# Side-chain swaps in an antibody against a Thermocrinis PepSY protein

The target is a PepSY domain-containing protein from Thermocrinis, or possibly one domain of it: MMSWMLGMLIVGYALASDTCTGVISAEDAIRYARQYVGEVKSVHLSKNRHGECYYRVRGTEGSAVVDARDGKLLRFYRKR

The starting antibody Fv is: VH: EVQLVESGGGLIQPGGSLRLSCAASGLTFRDWAMSWVRQAPGKGLEWVSVLHASGSTYYAGSVKGRFTISRDNSKNTLYLQMNSLRAEDTAVYYCARLGIVRGLDVWGQGTTVTVSS VL: DIQMTQSPSSLSASVGDRVTITCRASQSIGDYLNWYQQKPGKAPKLLIYAASSLQSGVPSRFSGSGSGTDFTLTISSLQPEDFATYYCQQVTLSLTVTFGPGTKVDIK

Computed backbone of the complex, before any changes:
């Protein structure tokens, strides 16, 4: 009984860990990205294959990828 | 219309302290990186410091450890706390809004700091 | 750290002349390079951003070019109101800034 319940908890935990938790709000991600992207057009929360969550913020002057935990700039793509 | 107005400049002796203010209007102040830039009499522009929207700070080597940039978002005001002032800190101090693409696109009128015995 | 140089340090030219100012970075900065005009007693004014993009309200006689380490500001037909000092400026992804030393333009 204990081993199958532990197996179910591990499977359930793995499925729950596919969501992003403990992240800054989308409003904060937009705010931190404005100095890079200008007027914001879209924001999207994503997870890489290592389980690390990030926001992609697209705006009039480019796109920014920021760490979803602290809003640190990871990558900037300037619009041409 | 975005406006930036510096204040707090004056005459101070070497080793003294002074706090500059920059009142901002016409923008969502907390969303922008803000920078201080100075210009000694007859000289070129020298970047001093930046404060990111996230709260991260960066300083020119000549002022690091002596100057502190900060802001009060409730007052739409940027500050520069200047300690251990030296004669070479004599300059007009400008605040400006900073973005990666547009650079320093909005400037204040400047406030003058004179450090002399 | 990145050093910026400008050439010439000063020049004199006549109204209608084509004026070229150069800026060089000590290492590649892509096109994160801006140009400013400063008149005596006034704050600097942004002219060109991203190496070649003209700021709103700036006359079309101003243009910028270059990428990497070598950049040029051109005034196609110098006007009396263009008497000023011109600065190039690089910006890093950390939003740190370095200015060039400036180029003073005098009208003959």
């Amino acid at each position: 009984m204990m081993s199958w319940m532990l197996g179910m908890l591990i499977v359930g935990y793995a499925l729950a860990s596919d969501t992003c938790t403990g992240v800054i709000s989308a409003e904060d991600a937009i705010r931190y990205a404005r100095q890079y992207v200008g007027e914001v057009k879209s924001v999207h929360l994503s997870k890489n294959r290592h389980g690390e969550c990030y926001y992609r913020v697209r705006g009039t002057e480019g796109s920014a990828v920021v760490d979803a935990r602290d809003g640190k700039l990871l990558r900037f793509y300037r619009k041409r | 219309e975005v406006q930036l107005v510096e204040s707090g400049g004056g005459l101070i002796q070497p080793g003294g302290s002074l706090r500059l203010s920059c009142a901002a209007s016409g923008l969502t102040f907390r969303d922008w990186a803000m920078s201080w830039v100075r210009q000694a009499p007859g000289k070129g522009l020298e970047w001093v410091s930046v404060l990111h929207a996230s709260g991260s700070t960066y300083y020119a080597g000549s002022v690091k450890g002596r100057f502190t940039i900060s802001r009060d978002n409730s007052k739409n005001t940027l500050y520069l706390q200047m300690n251990s002032l030296r004669a070479e800190d004599t300059a007009v101090y400008y605040c400006a809004r900073l973005g990666i693409v547009r650079g320093l696109d909005v400037w204040g009128q400047g406030t003058t700091v004179t450090v002399s015995s | 750290d990145i050093q910026m140089t400008q050439s010439p340090s000063s020049l004199s030219a006549s109204v209608g002349d084509r004026v070229t100012i150069t800026c060089r970075a000590s290492q590649s900065i892509g096109d994160y390079l801006n140009w400013y005009q400063q008149k005596p007693g006034k704050a600097p004014k942004l002219l060109i951003y991203a190496a070649s993009s003209l700021q709103s309200g700036v006359p079309s006689r101003f243009s910028g070019s270059g990428s990497g380490t070598d950049f040029t500001l051109t005034i196609s037909s110098l006007q009396p109101e263009d008497f000023a000092t011109y600065y190039c400026q690089q910006v890093t992804l950390s939003l740190t800034v370095t200015f060039g030393p400036g180029t003073k333009v005098d009208i003959k």

The site comprises target R31, Y32, R34, Q35 and Y36 on a helix, F76 and R78 on a strand, and G38, E61, D70, L73 and R80 in loops. Heavy CDR-H1 and CDR-H2 lie along the helix, CDR-H3 reaches from Q35 across to E61 and F76, and the light chain meets Q35, Y36 and the stretch from L73 to R80.

Antibody residues are labelled heavy or light and numbered sequentially along each chain, not by an antibody numbering scheme. Each trial modifies the best design so far, called the baseline. All structures, and all verdicts on binding, come from computation rather than measurement.

## Trial 1: heavy L98F

Heavy L98F ranks far lower than the starting design. The CDR-H3 leucine only grazes target Q35, yet with phenylalanine the complex cannot be placed reliably. So small a contact does not explain the loss; the ring may disturb the loop's own packing.

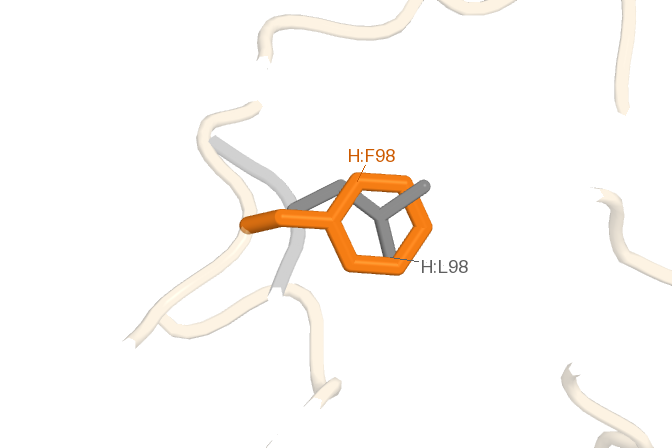
Heavy L98F overlaid on the baseline pose, with the old side chain gray and the new one orange; target residues, blue in these close-ups, are too distant to appear. Here and below, any dashes link polar atoms that lie close in one sampled model; the text follows the consensus of the predictions, so the two can differ.

## Trial 2: heavy V101M

With heavy V101M, computed binding goes down sharply. The CDR-H3 valine rests against target E61, F76 and R78, whereas the methionine variant has no dependable pose. A longer, more flexible side chain may fit poorly where a compact, branched one sits.

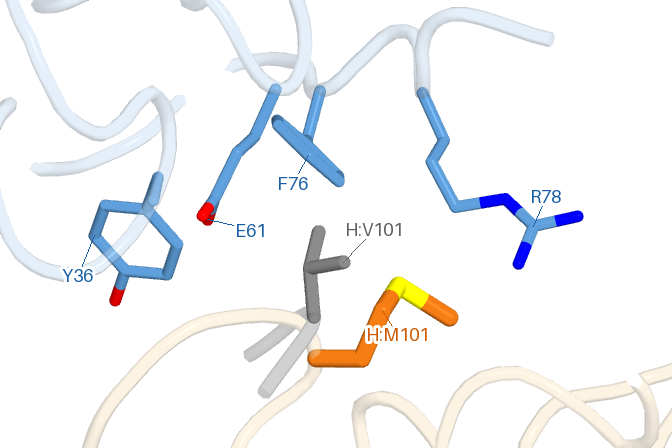
Heavy V101M overlaid on the baseline pose, with target Y36, E61, F76 and R78.

## Trial 3: heavy G99K and light D31Q

Together, heavy G99K and light D31Q make the modelled interaction much weaker. Heavy G99, in CDR-H3, only brushes target Q35, while light D31, in CDR-L1, forms salt bridges with target R78 and R80. The variant's placement is uncertain. Neutral glutamine cannot supply that charge pairing, a plausible cause, but the swaps' effects cannot be separated.

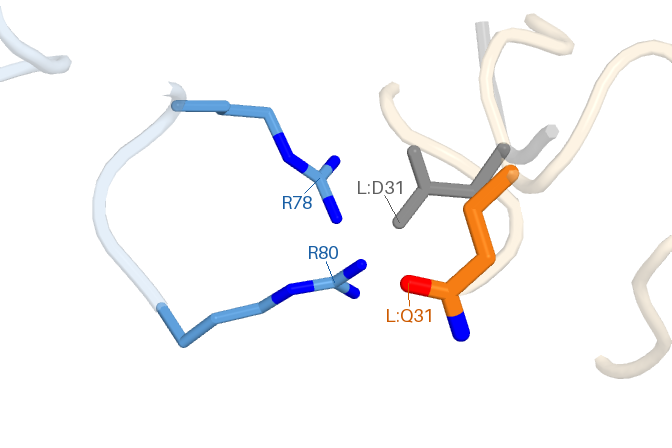
Light D31Q overlaid on the baseline pose, with target R78 and R80.

## Trial 4: heavy D31T and heavy I100L

The design with heavy D31T and heavy I100L is predicted to bind much more tightly, and becomes the baseline. In CDR-H1, threonine stays against target R31 and R34 but gives up the aspartate's salt bridge to R34. In CDR-H3, leucine keeps the isoleucine's backbone-to-backbone hydrogen bond with target Q35 and its packing against Y36 and F76.

Elsewhere, heavy A53 gains a backbone hydrogen bond to target R31, heavy W32 loses contact with target Q35, and light L93 loses its hydrogen bond to target Y36. The overall fit may improve, though neither swap can be credited alone. The R34 salt bridge is evidently dispensable in this combination.

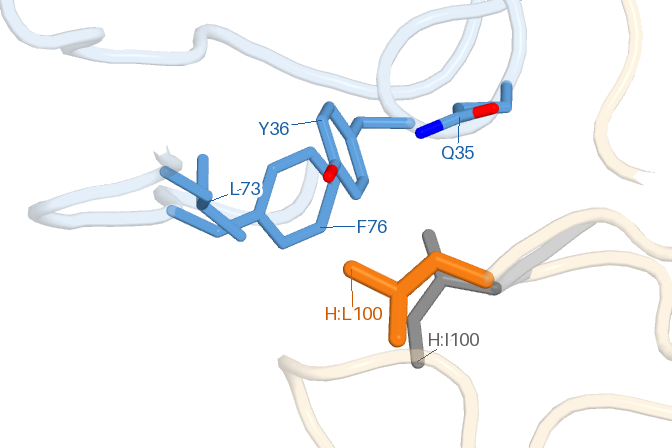
Heavy I100L with target Q35, Y36, L73 and F76.

## Trial 5: heavy S54G and light D31Q

Combining heavy S54G with light D31Q sends computed binding far down, and no reliable pose emerges. Glycine removes the CDR-H2 side chain lying against target Y32, and glutamine removes the charge facing target R78 and R80. Both losing pairs so far include light D31Q, which makes it suspect without isolating it.

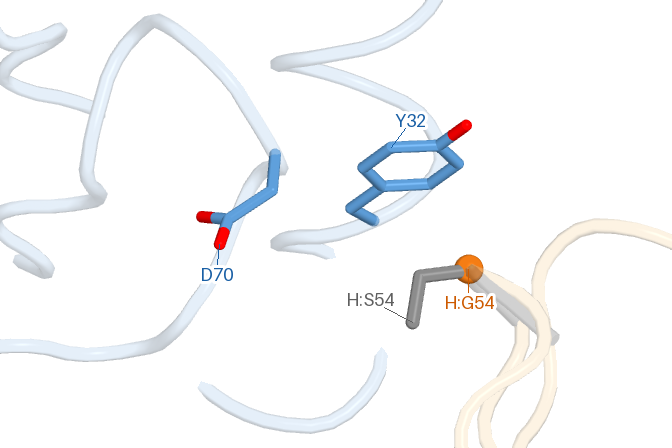
Heavy S54G overlaid on the baseline pose, with target Y32 and D70.

## Trial 6: light L95A

Light L95A is predicted to bind far more weakly. The CDR-L3 leucine covers target Q35 and Y36; with alanine, the binding arrangement becomes uncertain. A methyl group probably cannot replace the nonpolar surface that leucine presents to the tyrosine ring.

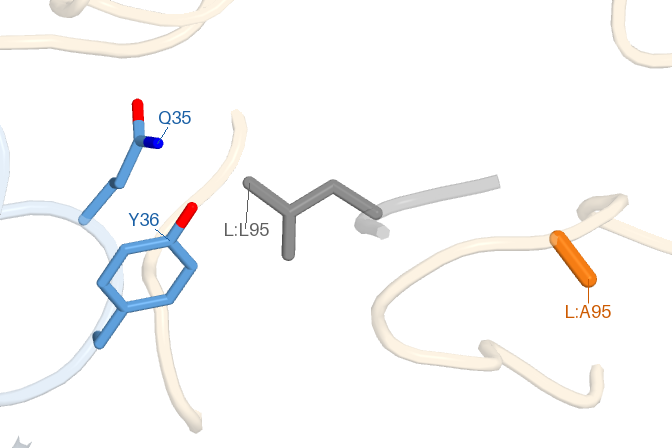
Light L95A overlaid on the baseline pose, with target Q35 and Y36.

## Trial 7: heavy R102H

Heavy R102H ranks well below the baseline. The CDR-H3 arginine forms a salt bridge with target E61, and the histidine variant finds no convincing placement. Histidine is shorter and mostly uncharged at neutral pH, so it likely makes a poor partner for the glutamate.

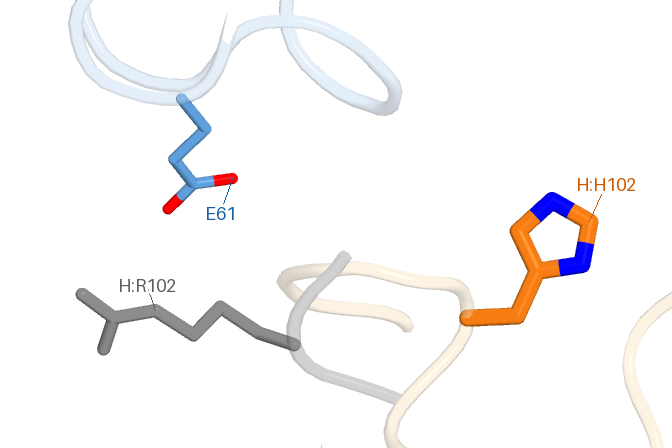
Heavy R102H overlaid on the baseline pose, with target E61.

## Trial 8: heavy A33E and heavy V101M

The modelled interaction gets much weaker with heavy A33E and heavy V101M. Heavy A33, in CDR-H1, nestles against target Q35 and hydrogen-bonds to it through the backbone; heavy V101 contacts target E61 and F76. The variant cannot be positioned with confidence. Glutamate may crowd Q35, but the methionine already loses heavily alone in trial 2, leaving glutamate's share unknown.

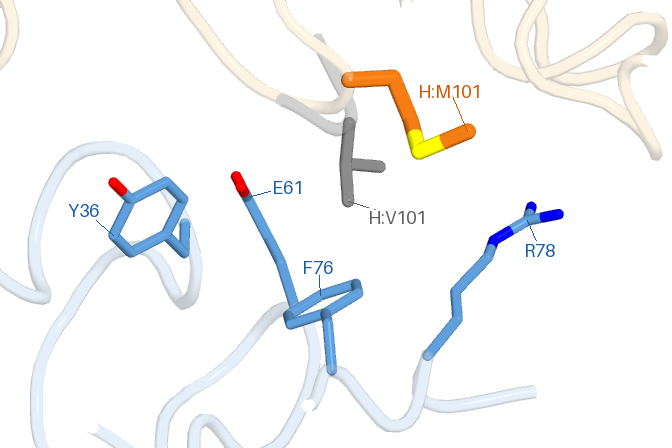
Heavy V101M overlaid on the baseline pose, with target Y36, E61, F76 and R78.

## Trial 9: heavy R30Q and heavy A33T

For heavy R30Q with heavy A33T, computed binding drops steeply. In the baseline, heavy R30 of CDR-H1 pairs with target E27 and lies against target R31 despite their like charges, while heavy A33 holds target Q35. The variant adopts a different pose, in which the glutamine just skims target F76 and the threonine target L74. Lost charge or added bulk beside Q35 could each dislodge the loop from the helix.

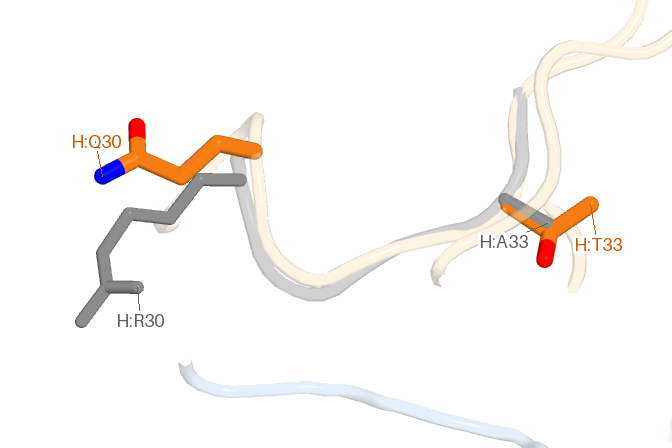
Heavy R30Q and heavy A33T, with the old binder overlaid on the new pose and no target residue near enough to draw.

## Trial 10: heavy R102M

Heavy R102M is predicted to bind much more weakly, and its pose is unresolved. Methionine keeps much of arginine's length but cannot form the salt bridge to target E61. Taken with the histidine result, this suggests that this baseline needs a positive charge there, and that reach alone is insufficient.

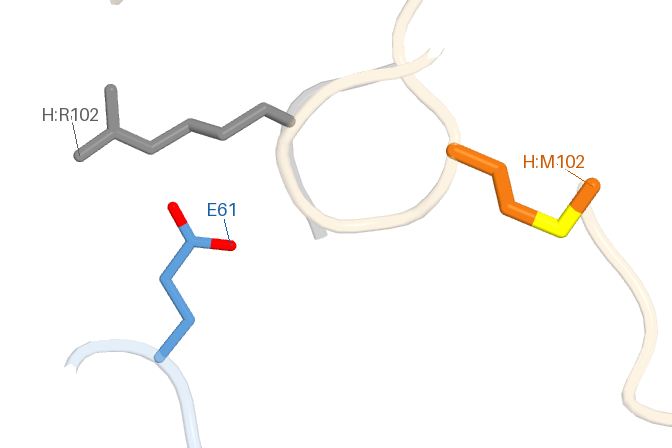
Heavy R102M overlaid on the baseline pose, with target E61.

## Trial 11: heavy L98V and heavy L100F

The pairing of heavy L98V and heavy L100F ranks far lower. Heavy L98 has only a glancing contact with target Q35, but heavy L100 bonds to the Q35 backbone and fits against target Y36 and F76. No trustworthy pose remains. A rigid ring might crowd those aromatics, or the shorter valine might leave CDR-H3 poorly supported.

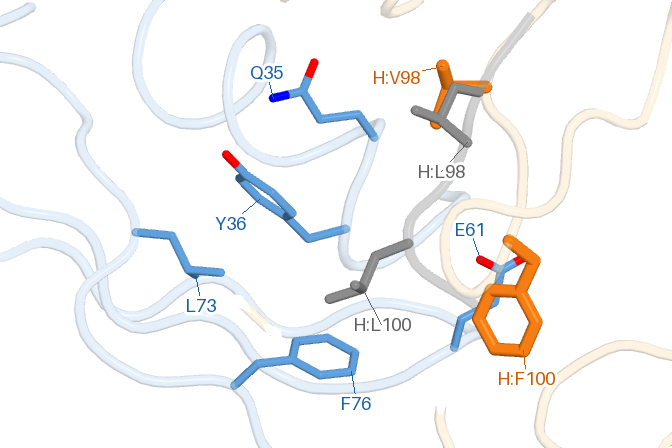
Heavy L100F and heavy L98V overlaid on the baseline pose, with target Q35, Y36, E61, L73 and F76.

## Trial 12: heavy A53Y

Heavy A53Y greatly weakens the modelled interaction. The CDR-H2 alanine sits against target Y32, close enough to the helix for backbone hydrogen bonds to target R31 and Q35. The tyrosine variant has no well-defined placement, probably because its bulk prevents that close approach.

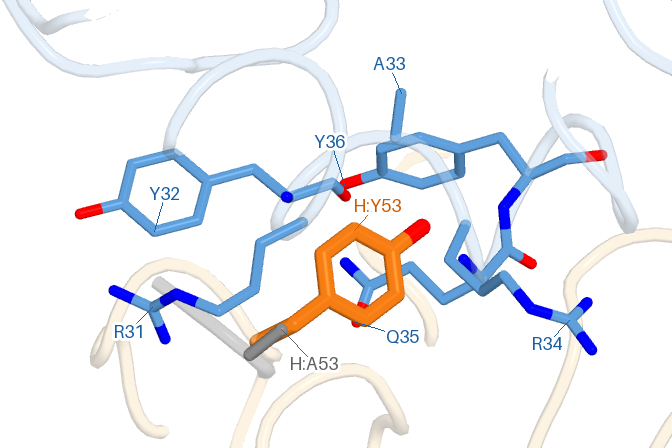
Heavy A53Y overlaid on the baseline pose, with target R31, Y32, A33, R34, Q35 and Y36.

## Trial 13: heavy G99R

With heavy G99R, computed binding goes up, and this design becomes the baseline. Where glycine hardly meets target Q35, arginine reaches target E61 and forms a salt bridge, the likely source of the gain. Heavy W32 also regains target Q35, while light Y32 loses target F76.

Lysine at this position belongs to a losing design in trial 3, but it comes with light D31Q on an earlier baseline, so that result does not rule out positive charge here.

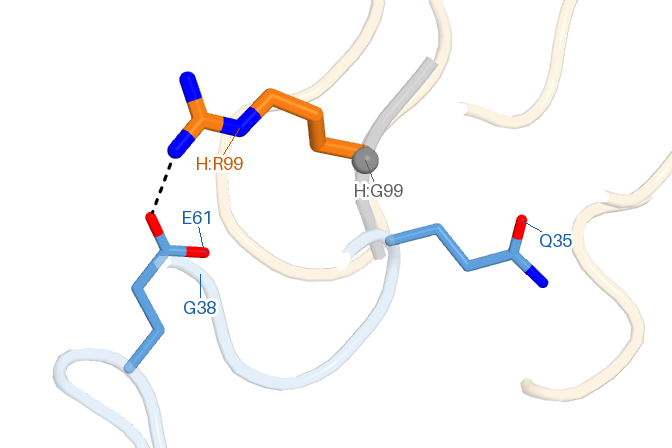
Heavy G99R with target Q35, G38 and E61.

## Trial 14: heavy F29I

Heavy F29I ranks higher and is carried forward. Neither side chain at this CDR-H1 position makes a persistent target contact. Elsewhere, heavy R30 loses its salt bridge to target E27, and framework residue heavy R71 comes near the like-charged target R31. These changes do not explain the gain; isoleucine may act indirectly by altering how the loop sits.

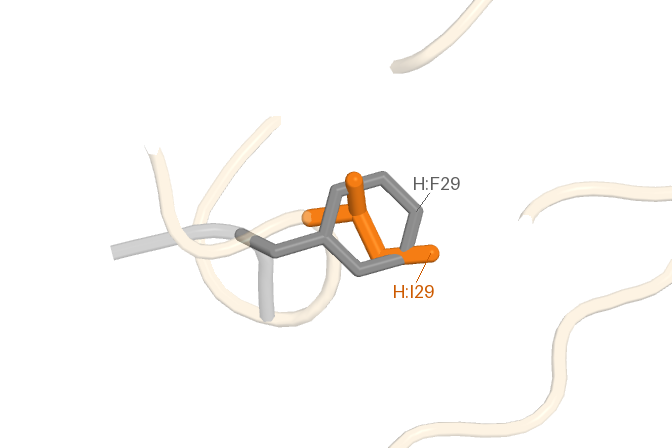
Heavy F29I, with no target residue near enough to draw.

## Trial 15: heavy R99Y and heavy V101A

Heavy R99Y plus heavy V101A is predicted to bind far more weakly. Tyrosine trades the salt bridge to target E61 for packing against Q35, G38 and E61 and a hydrogen bond to the G38 backbone. Alanine keeps contact with target E61 and makes a backbone hydrogen bond to R78, but loses valine's packing against F76 and R78.

Light Y32 and light A50 pick up target F76 and R78, respectively. The new contacts apparently cannot offset the lost charge pairing, the lost valine packing, or both.

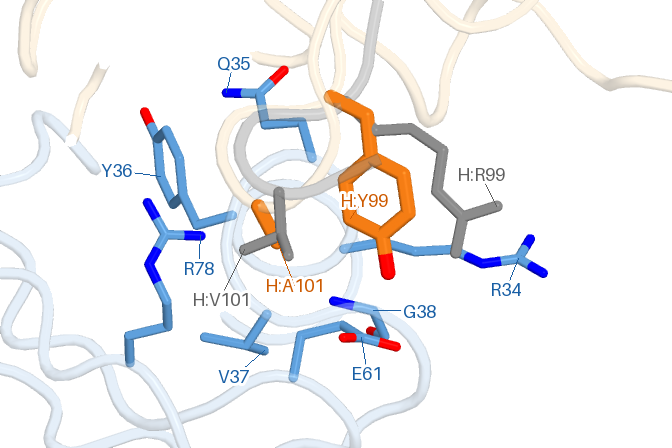
Heavy R99Y and heavy V101A with target R34, Q35, Y36, V37, G38, E61 and R78.

## The resulting design

The best design is that of trial 14, carrying heavy F29I, D31T, G99R and I100L with an unchanged light chain. It ranks far higher than the start, and its interface is predicted with confidence.

Its sequence is: VH: EVQLVESGGGLIQPGGSLRLSCAASGLTIRTWAMSWVRQAPGKGLEWVSVLHASGSTYYAGSVKGRFTISRDNSKNTLYLQMNSLRAEDTAVYYCARLRLVRGLDVWGQGTTVTVSS VL: DIQMTQSPSSLSASVGDRVTITCRASQSIGDYLNWYQQKPGKAPKLLIYAASSLQSGVPSRFSGSGSGTDFTLTISSLQPEDFATYYCQQVTLSLTVTFGPGTKVDIK

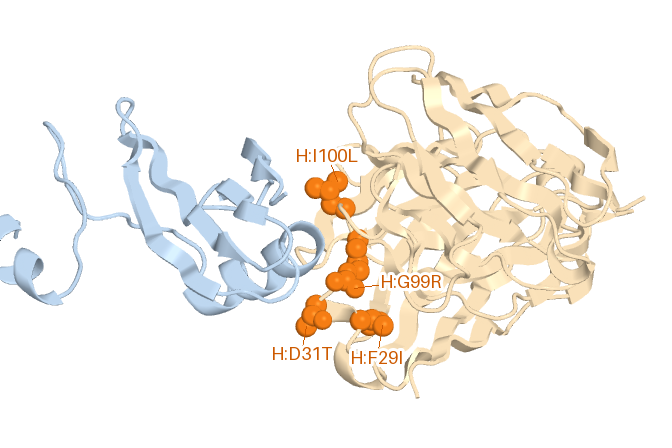
The whole final complex, with the target pale blue, the binder pale orange and side chains that differ from the start as orange spheres.

## What this target wants

Along the target helix, the predictions favor small residues at heavy 33 and 53, whose backbones bond to target Q35 and, for heavy 53, R31. Around target Y36 and F76 they favor aliphatic side chains: leucine at light 95 and heavy 100, and valine at heavy 101. Heavy T31 is favored together with heavy L100, and isoleucine at heavy 29 helps without steady target contact.

Target E61 is best met by arginine. Heavy R99 supplies that salt bridge in the final model; heavy R102 supplies it in earlier ones, where histidine and methionine both do badly. Light D31 complements target R78 and R80 and appears worth keeping, although it is never changed alone.

The predictions argue against added bulk at heavy 53, 98 and 101, against trimming light L95, and against assuming that extra contacts make up for a lost salt bridge or a snug fit.